The target was the chemotaxis protein CheW from Motiliproteus.

Target sequence: MHSAAAAERWISFNVGRETYAQPISAVKEVIPYTETVPVPGAPSCVDGILNVRGEVITVLCGAALFSPEDRGPEANWRIVILDTAHGHVGVSVDAVSEIVNLEREQIQPVEHGQNQELVVGTAPHGDQLLVLVDLHGYCERAGAEKSGVAAG

Starting binder sequence: MEYEEETEKIFNKFPDVKEQAEKLIEKHKKEFKKKHKGEGDPQRFEDEIEDKDGNKFFLLFFFWIDKDGKAEVDLFVSQ

Modelled complex:
Amino acid sequence: MHSAAAAERWISFNVGRETYAQPISAVKEVIPYTETVPVPGAPSCVDGILNVRGEVITVLCGAALFSPEDRGPEANWRIVILDTAHGHVGVSVDAVSEIVNLEREQIQPVEHGQNQELVVGTAPHGDQLLVLVDLHGYCERAGAEKSGVAAG
Amino acid sequence: MEYEEETEKIFNKFPDVKEQAEKLIEKHKKEFKKKHKGEGDPQRFEDEIEDKDGNKFFLLFFFWIDKDGKAEVDLFVSQ
């Protein structure tokens, strides 16, 4: 068995009928979905902004990021809030489901064919396939480009 | 209390773990209510616990305040 860095806890979530997972280390909090305030002229992936305990955060739409055929029930929708170097960013998802412990050997990495740095691999889990994503890195790079600071 | 499906499966198999988890929910809820004032207040809690046989479990709690001012929690459990 490799060092502790070879095994990691992920939290799974749904967008449509597909199941994704994100490392838990980057997830600051999870709250029920609530209607955001639209931002005129924002990119299509931006759902809007939300005031969370006095902090205004941008909420990205998970459906826009992952393009599902269907959406899960709105009653189960959540916003996953990530703590980035450039502030907090939310991502709306259709449900948050479970913690998954993954060993490195279970992960099939994805080559960089489509320049979508969001998906980092896949892993089997029970009867399903998890699509492993790096929402934190995605949000970090988007924030770094806006501030003019090169990701390094 | 209504739990996610995978948490319910664990609790059905390990009732001692459910009992410990429910005590921790109440403990963390009191802390959350006391400290919940704005940004920076803890809304996420973690614990590692064992059942009577030494099986280890990881617990992840996300607290929030609903529209009526009531503290609510999503709990996720992993063996």

All structures and binding outcomes described here were predicted by computation, and none was measured.

## Round 1

The starting design, serving as the reference, received three replacements: Glu6 to Tyr, Gly38 to Tyr and Glu48 to Gln. Helical Glu6 had lain against the like-charged CheW Glu98, loop residue Gly38 had grazed CheW Arg53, and Glu48 on strand 1 had formed a salt bridge with CheW Arg9.

Scored against the target, the variant showed a large loss in predicted affinity. Tyr6 still met Glu98, Tyr38 found no steady partner, and the binder's contacts around Arg53 thinned. Neutral Gln48 only brushed Arg9, making the lost salt bridge a plausible cause.

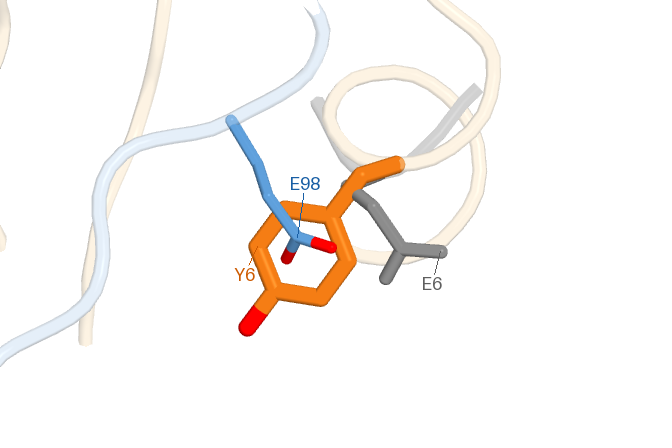
Glu6 to Tyr beside CheW Glu98, with the old side chain gray, the new one orange and target residues blue. Dashes in these pictures mark polar contacts in a single prediction; the text counts only contacts that most of the models share.

## Round 2

The replacements were Glu48 to Arg, Phe58 to Val and Asp74 to Asn. Phe58 on strand 2 had rested against CheW Arg9, Ile24 and Ile99, while Glu48 and Asp74 (strand 3) had paired with CheW Arg9 and Arg78, respectively.

Predicted engagement of the target waned sharply, and the binder could not be reliably placed. Reversing one charge, neutralizing another and shrinking a hydrophobic side chain could each have contributed.

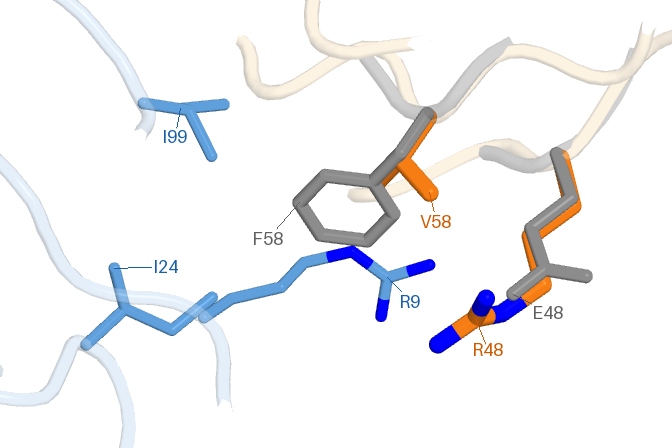
Phe58 to Val and Glu48 to Arg, laid onto the earlier pose, with CheW Arg9, Ile24 and Ile99.

## Round 3

Glu4 to Trp altered a loop residue that skimmed CheW Val96 and Ser97. It came with Phe58 to Trp, beside CheW Ile24 and Ile99, and Arg44 to Phe on strand 1, where the arginine had hydrogen-bonded to the backbone of CheW Ile24 and Val27.

The variant showed much poorer predicted binding, with no dependable arrangement of the complex. A phenyl ring cannot donate arginine's hydrogen bonds, and tryptophan may have fitted poorly at position 58.

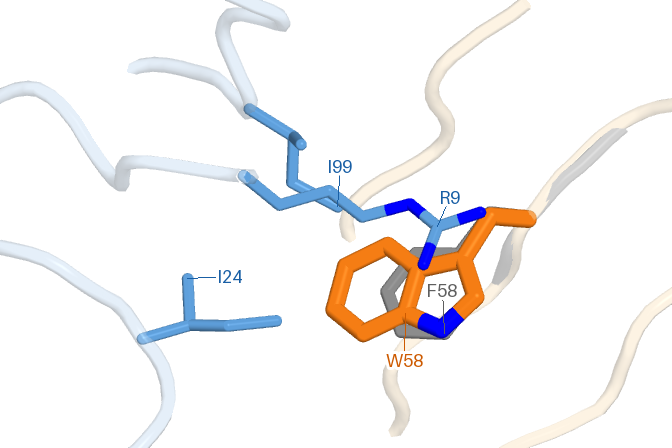
Phe58 to Trp, laid onto the earlier pose, with CheW Arg9, Ile24 and Ile99.

## Round 4

This round combined Glu39 to Arg, Phe58 to Leu and Ser78 to Tyr. Loop residue Glu39 had lightly touched CheW Arg53 and Glu55. Phe58 and Ser78 (strand 3) had both met CheW Ile99, and the serine had also hydrogen-bonded to CheW Asn101.

The combination appeared to hurt predicted binding severely, leaving the binder's position uncertain. Leucine lacks the flat face of phenylalanine, and tyrosine may have crowded the serine's site, but their effects could not be separated.

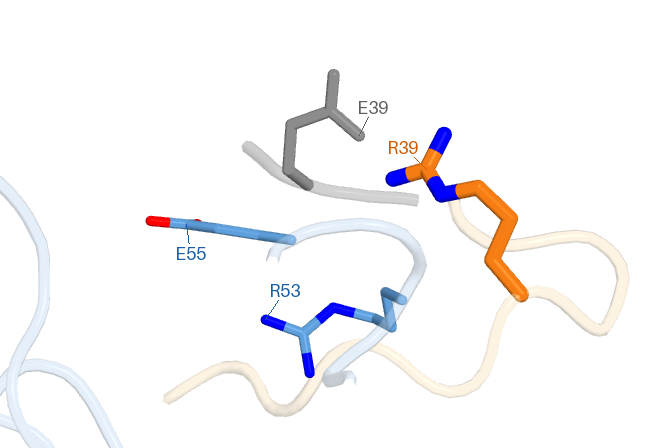
Glu39 to Arg, laid onto the earlier pose, with CheW Arg53 and Glu55.

## Round 5

Arg44 to Gln changed the residue bonded to the target backbone, while Phe62 to Leu and Phe76 to His changed two rings. Phe62 on strand 2 had covered CheW Val27, Glu29 and Val30, and Phe76 on strand 3 had covered CheW Ile11, Val96, Ser97 and Ile99.

The calculation returned a large loss in affinity and no trustworthy complex. Glutamine probably lacked arginine's reach, and the smaller leucine and more polar histidine may have covered the hydrophobic surface less well.

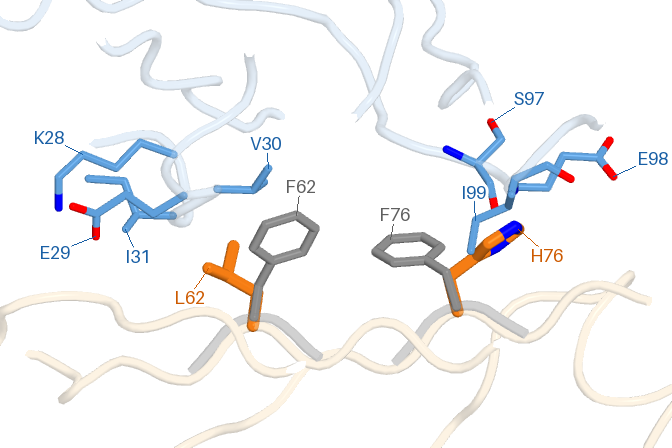
Phe76 to His and Phe62 to Leu, laid onto the earlier pose, with CheW Lys28 to Ile31 and Ser97 to Ile99.

## Round 6

The replacements were Glu6 to Gln, Phe14 to Tyr and Gln43 to Gly. Glu6 had faced CheW Glu98, and loop residue Phe14 had no steady target partner. Gln43, also in a loop, had touched CheW Glu29 and hydrogen-bonded to CheW Arg53.

Predicted engagement intensified, and this variant became the reference. Gln6 stayed against Glu98 without the like charge, while neither Tyr14 nor Gly43 made lasting contact. The Gln43 contacts were evidently dispensable, but the source of the gain was unclear.

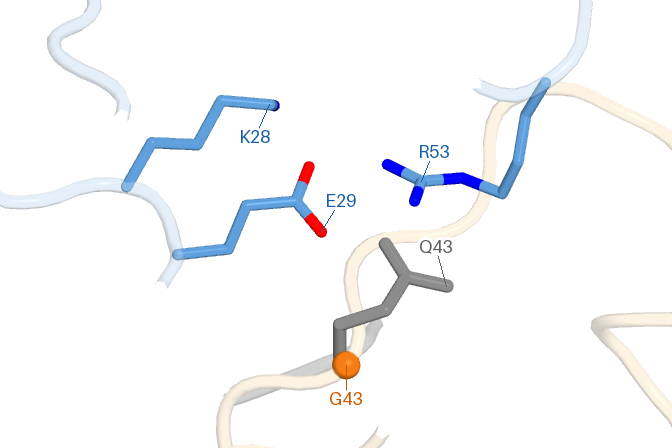
Gln43 to Gly, with CheW Lys28, Glu29 and Arg53.

## Round 7

Gln6 to Glu restored the acid beside CheW Glu98. It was joined by Glu4 to Ser, at the fringe of CheW Val96 and Ser97, and Phe45 to Tyr, a strand 1 position without steady target contact.

The variant showed essentially unchanged predicted binding, and the reference stood. Ser4 grazed Ser97, and Tyr45 stayed clear of the target. The like-charge pairing returned at no evident cost, suggesting that its removal did not explain the previous gain.

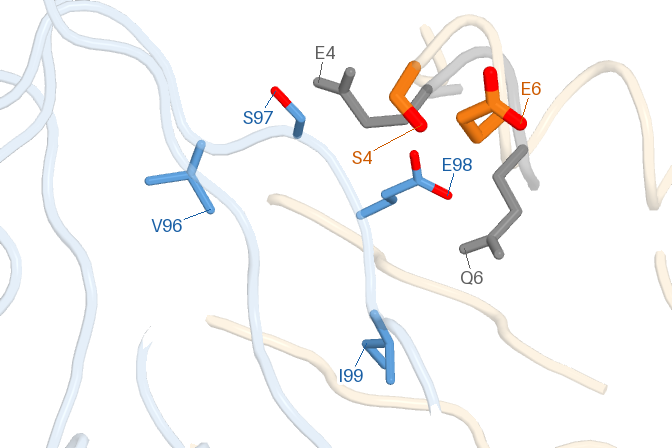
Gln6 to Glu and Glu4 to Ser, with CheW Val96 to Ile99.

## Round 8

Asp41 to Glu lengthened a loop residue that had made a backbone hydrogen bond with CheW Arg53. Phe62 to Trp enlarged the ring over CheW Val27, Glu29 and Val30, and Ser78 to Ala removed a hydroxyl beside CheW Ile99.

The set seemed to hurt predicted binding. Binder Gly40 took over the bond to Arg53, Ala78 still touched Ile99, and Trp62 additionally reached CheW Ile11. Binder Phe58, however, lost CheW Ile24, so the larger ring may have disturbed the neighboring fit.

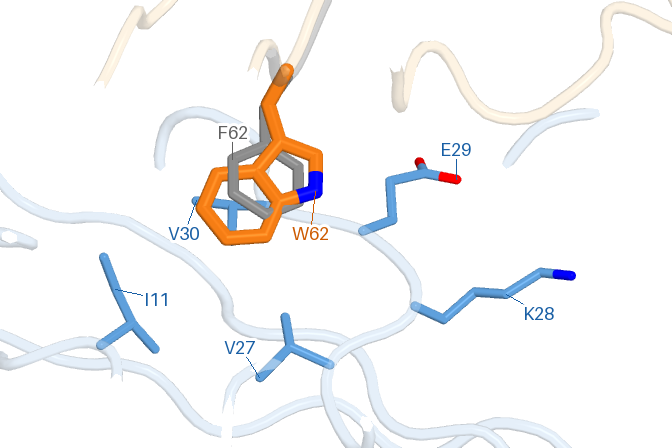
Phe62 to Trp, with CheW Ile11 and Val27 to Val30.

## Round 9

Glu39 to Asp, near CheW Arg53 and Gly54, accompanied Phe62 to Val and Phe76 to Leu. The two rings had lain over the CheW strands containing Val30 and Ile99, respectively.

Against the target, this variant registered a large loss in computed affinity and could not be positioned with confidence. Both strand replacements remained hydrophobic, which suggested that size and shape also mattered at one or both sites.

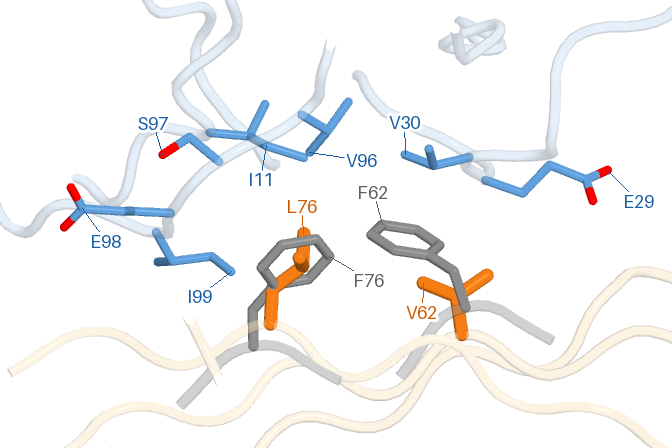
Phe76 to Leu and Phe62 to Val, with CheW Ile11, Glu29, Val30 and Val96 to Ile99.

## Round 10

The replacements were Asp41 to Asn, Leu60 to Met and Gln79 to Lys. Leu60 on strand 2 had nestled against CheW Ile24 and Ile99. Asp41 and the terminal Gln79 had made backbone hydrogen bonds with CheW Arg53 and Asn101, respectively.

Modelled engagement waned. Both hydrogen bonds disappeared, Met60 kept the leucine's partners, and contact with CheW Ile11 passed from binder Phe76 to Phe62. Flexible methionine may have unsettled the hydrophobic cluster, though no single cause was isolated.

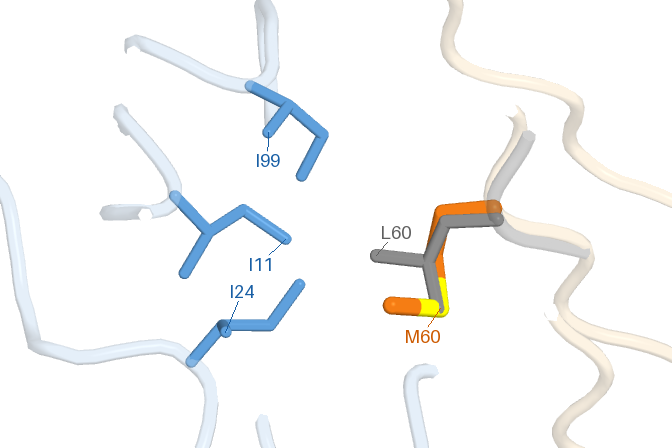
Leu60 to Met, with CheW Ile11, Ile24 and Ile99.

## Round 11

Asp41 to Glu, beside CheW Arg53, was combined with Arg44 to Gly and Asp74 to Ser. Arg44 had held the backbone of CheW Ile24 and Val27, and Asp74 had paired with CheW Arg78.

The variant showed far poorer predicted binding and no reliable placement. Glycine has no side chain to reach the target backbone and serine has no charge, so two polar anchors were probably lost together.

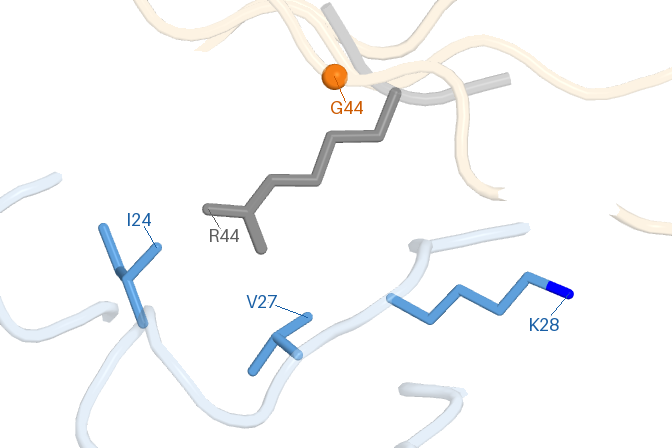
Arg44 to Gly, with CheW Ile24, Val27 and Lys28.

## Round 12

This round made Glu4 to Ser, Gln6 to Lys and His36 to Tyr. Glu4 had skimmed CheW Val96 and Ser97, Gln6 had leaned on CheW Glu98, and loop residue His36 had lain against CheW Arg53.

The trio looked neutral for predicted binding and was not carried forward. Ser4 had no steady contact, Tyr36 kept Arg53, and Lys6 formed a salt bridge with Glu98. Exposed ion pairs often repay little more than the cost of shedding water, which may explain the lack of benefit.

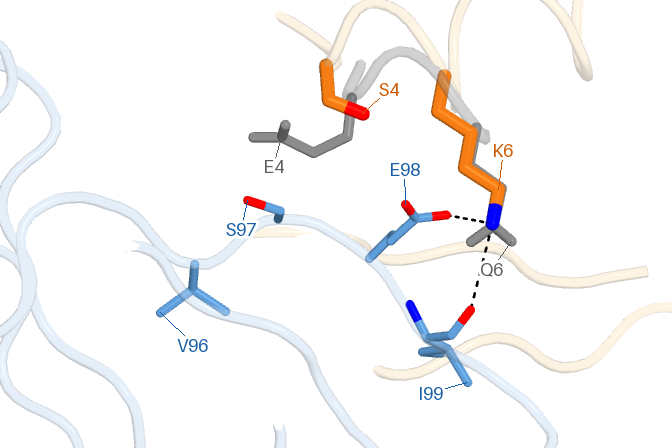
Gln6 to Lys and Glu4 to Ser, with CheW Val96 to Ile99.

## Round 13

The replacements were Lys35 to Phe, Asp41 to Gly and Trp64 to Tyr. Loop residue Lys35 had no steady target partner, Asp41 had its backbone bond with CheW Arg53, and Trp64 on strand 2 had rested on CheW Pro32.

Scoring indicated a gain in predicted affinity, and the variant became the reference. Tyr64 met CheW Ile31 as well as Pro32, Phe35 made no lasting contact, and Gly41 gave up the hydrogen bond. The smaller ring may have seated better, although the loop replacements could also have helped.

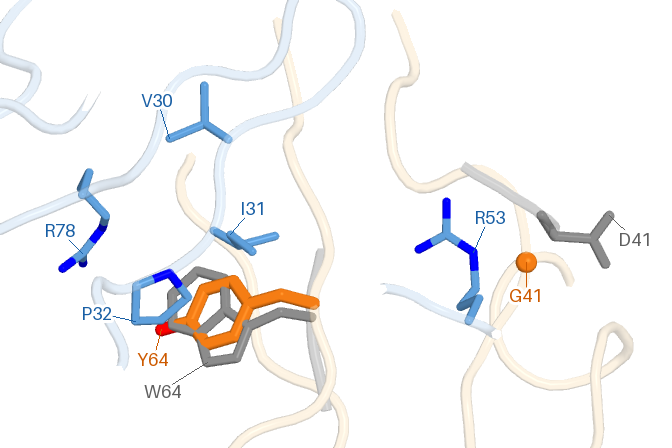
Trp64 to Tyr and Asp41 to Gly, with CheW Val30 to Pro32, Arg53 and Arg78.

## Round 14

Glu5 to Pro in the helix and Gly38 to Glu in a loop altered residues without steady target contacts. Phe76 to Tyr added a hydroxyl to the ring over CheW Ile11, Val96, Ser97 and Ile99.

Predicted engagement persisted about unchanged, so the reference was kept. Pro5 remained uninvolved and Glu38 brushed CheW Arg53. Tyr76 kept the ring's partners, touched CheW Glu98 and hydrogen-bonded to the Val96 backbone, while binder Leu60 lost CheW Ile24. Preserving the ring probably made this replacement tolerable.

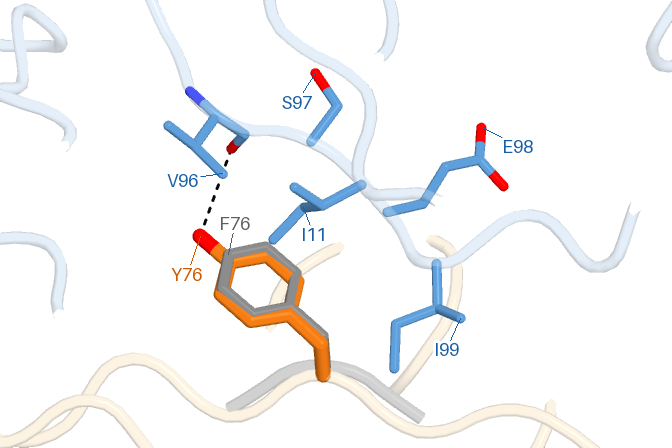
Phe76 to Tyr, with CheW Ile11 and Val96 to Ile99.

## Round 15

Arg44 to Leu, Phe58 to Tyr and Phe62 to Val were made together. Arg44 had bonded to the backbone of CheW Ile24 and Val27, flanked by Phe58 at Ile24 and Phe62 at Val27.

The variant showed much poorer computed binding, and its position on CheW was unresolved. Losing the hydrogen bonds and the ring at position 62 might have sufficed, so the effect of Tyr58 remained unknown.

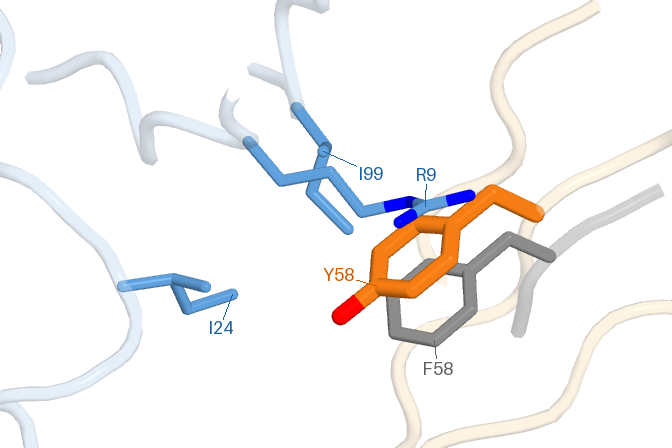
Phe58 to Tyr, with CheW Arg9, Ile24 and Ile99.

## Round 16

Tyr64 to Val changed the ring lying on CheW Ile31 and Pro32. Glu39 to Tyr and Gln79 to Asn changed residues only loosely touching CheW Arg53 and Asn101, respectively.

These replacements appeared to hurt predicted binding greatly. Tyr39 and Asn79 remained marginal, Val64 reached only Pro32, and binder Leu60 lost CheW Ile24. The likeliest explanation was that valine was too small to cover the surface an aromatic ring had occupied.

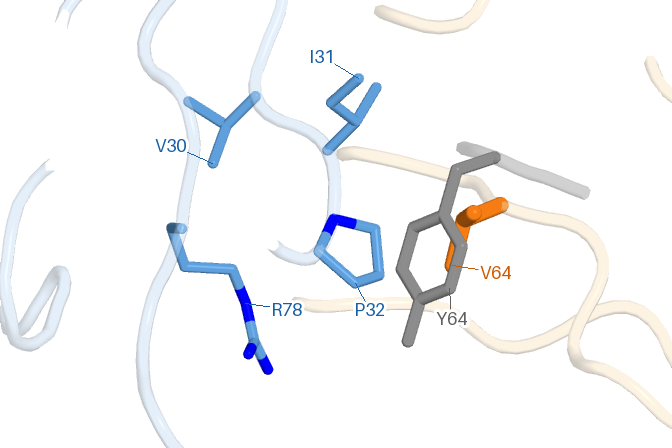
Tyr64 to Val, with CheW Val30 to Pro32 and Arg78.

## Round 17

The replacements were Glu4 to Pro, His36 to Ile and Phe76 to Tyr. Glu4 had grazed CheW Val96 and Ser97, His36 had grazed CheW Arg53, and Phe76 had covered the patch around CheW Ile11 and Ile99.

The variant scored with no appreciable change in predicted affinity, and the reference stood. Pro4 skimmed Ser97, Ile36 settled against Arg53, and Tyr76 again bonded to the Val96 backbone. That bond may merely have offset the cost of taking the hydroxyl out of water.

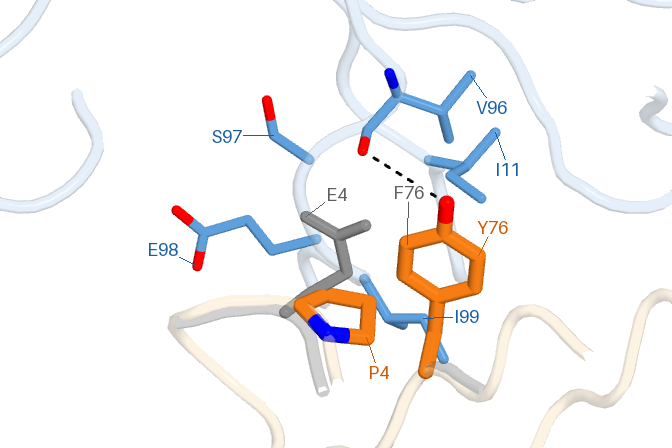
Phe76 to Tyr and Glu4 to Pro, with CheW Ile11 and Val96 to Ile99.

## The final design

The best design came from round 13. It carried Glu6 to Gln, Phe14 to Tyr, Lys35 to Phe, Asp41 to Gly, Gln43 to Gly and Trp64 to Tyr. Its interface was confidently modelled, and it was predicted to bind far better than the starting design.

Final binder sequence: MEYEEQTEKIFNKYPDVKEQAEKLIEKHKKEFKKFHKGEGGPGRFEDEIEDKDGNKFFLLFFFYIDKDGKAEVDLFVSQ

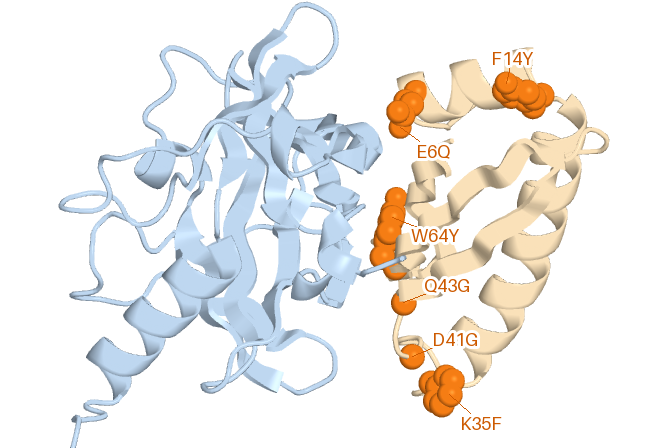
The final complex, with CheW pale blue, the binder pale orange and side chains that differ from the start as orange spheres.

The predictions favored a hydrophobic sheet face, with binder Phe58 and Leu60 against CheW Ile24 and Ile99, Phe62 over CheW Val27 and Val30, and Phe or Tyr at 76 over CheW Ile11 and Val96. An aromatic ring at 64 suited CheW Pro32, with tyrosine also reaching Ile31. Around this face, they favored Arg44 for the target backbone, the acids Glu48 and Asp74 for CheW Arg9 and Arg78, and a small serine at 78.

Charge at binder position 6 and contacts with CheW Arg53 appeared to matter little. Because replacements always came in groups, individual roles remained inferences, but the predictions consistently argued against exchanging the interface rings for smaller side chains, enlarging Phe58 or Phe62, replacing Arg44, or removing either anchoring acid.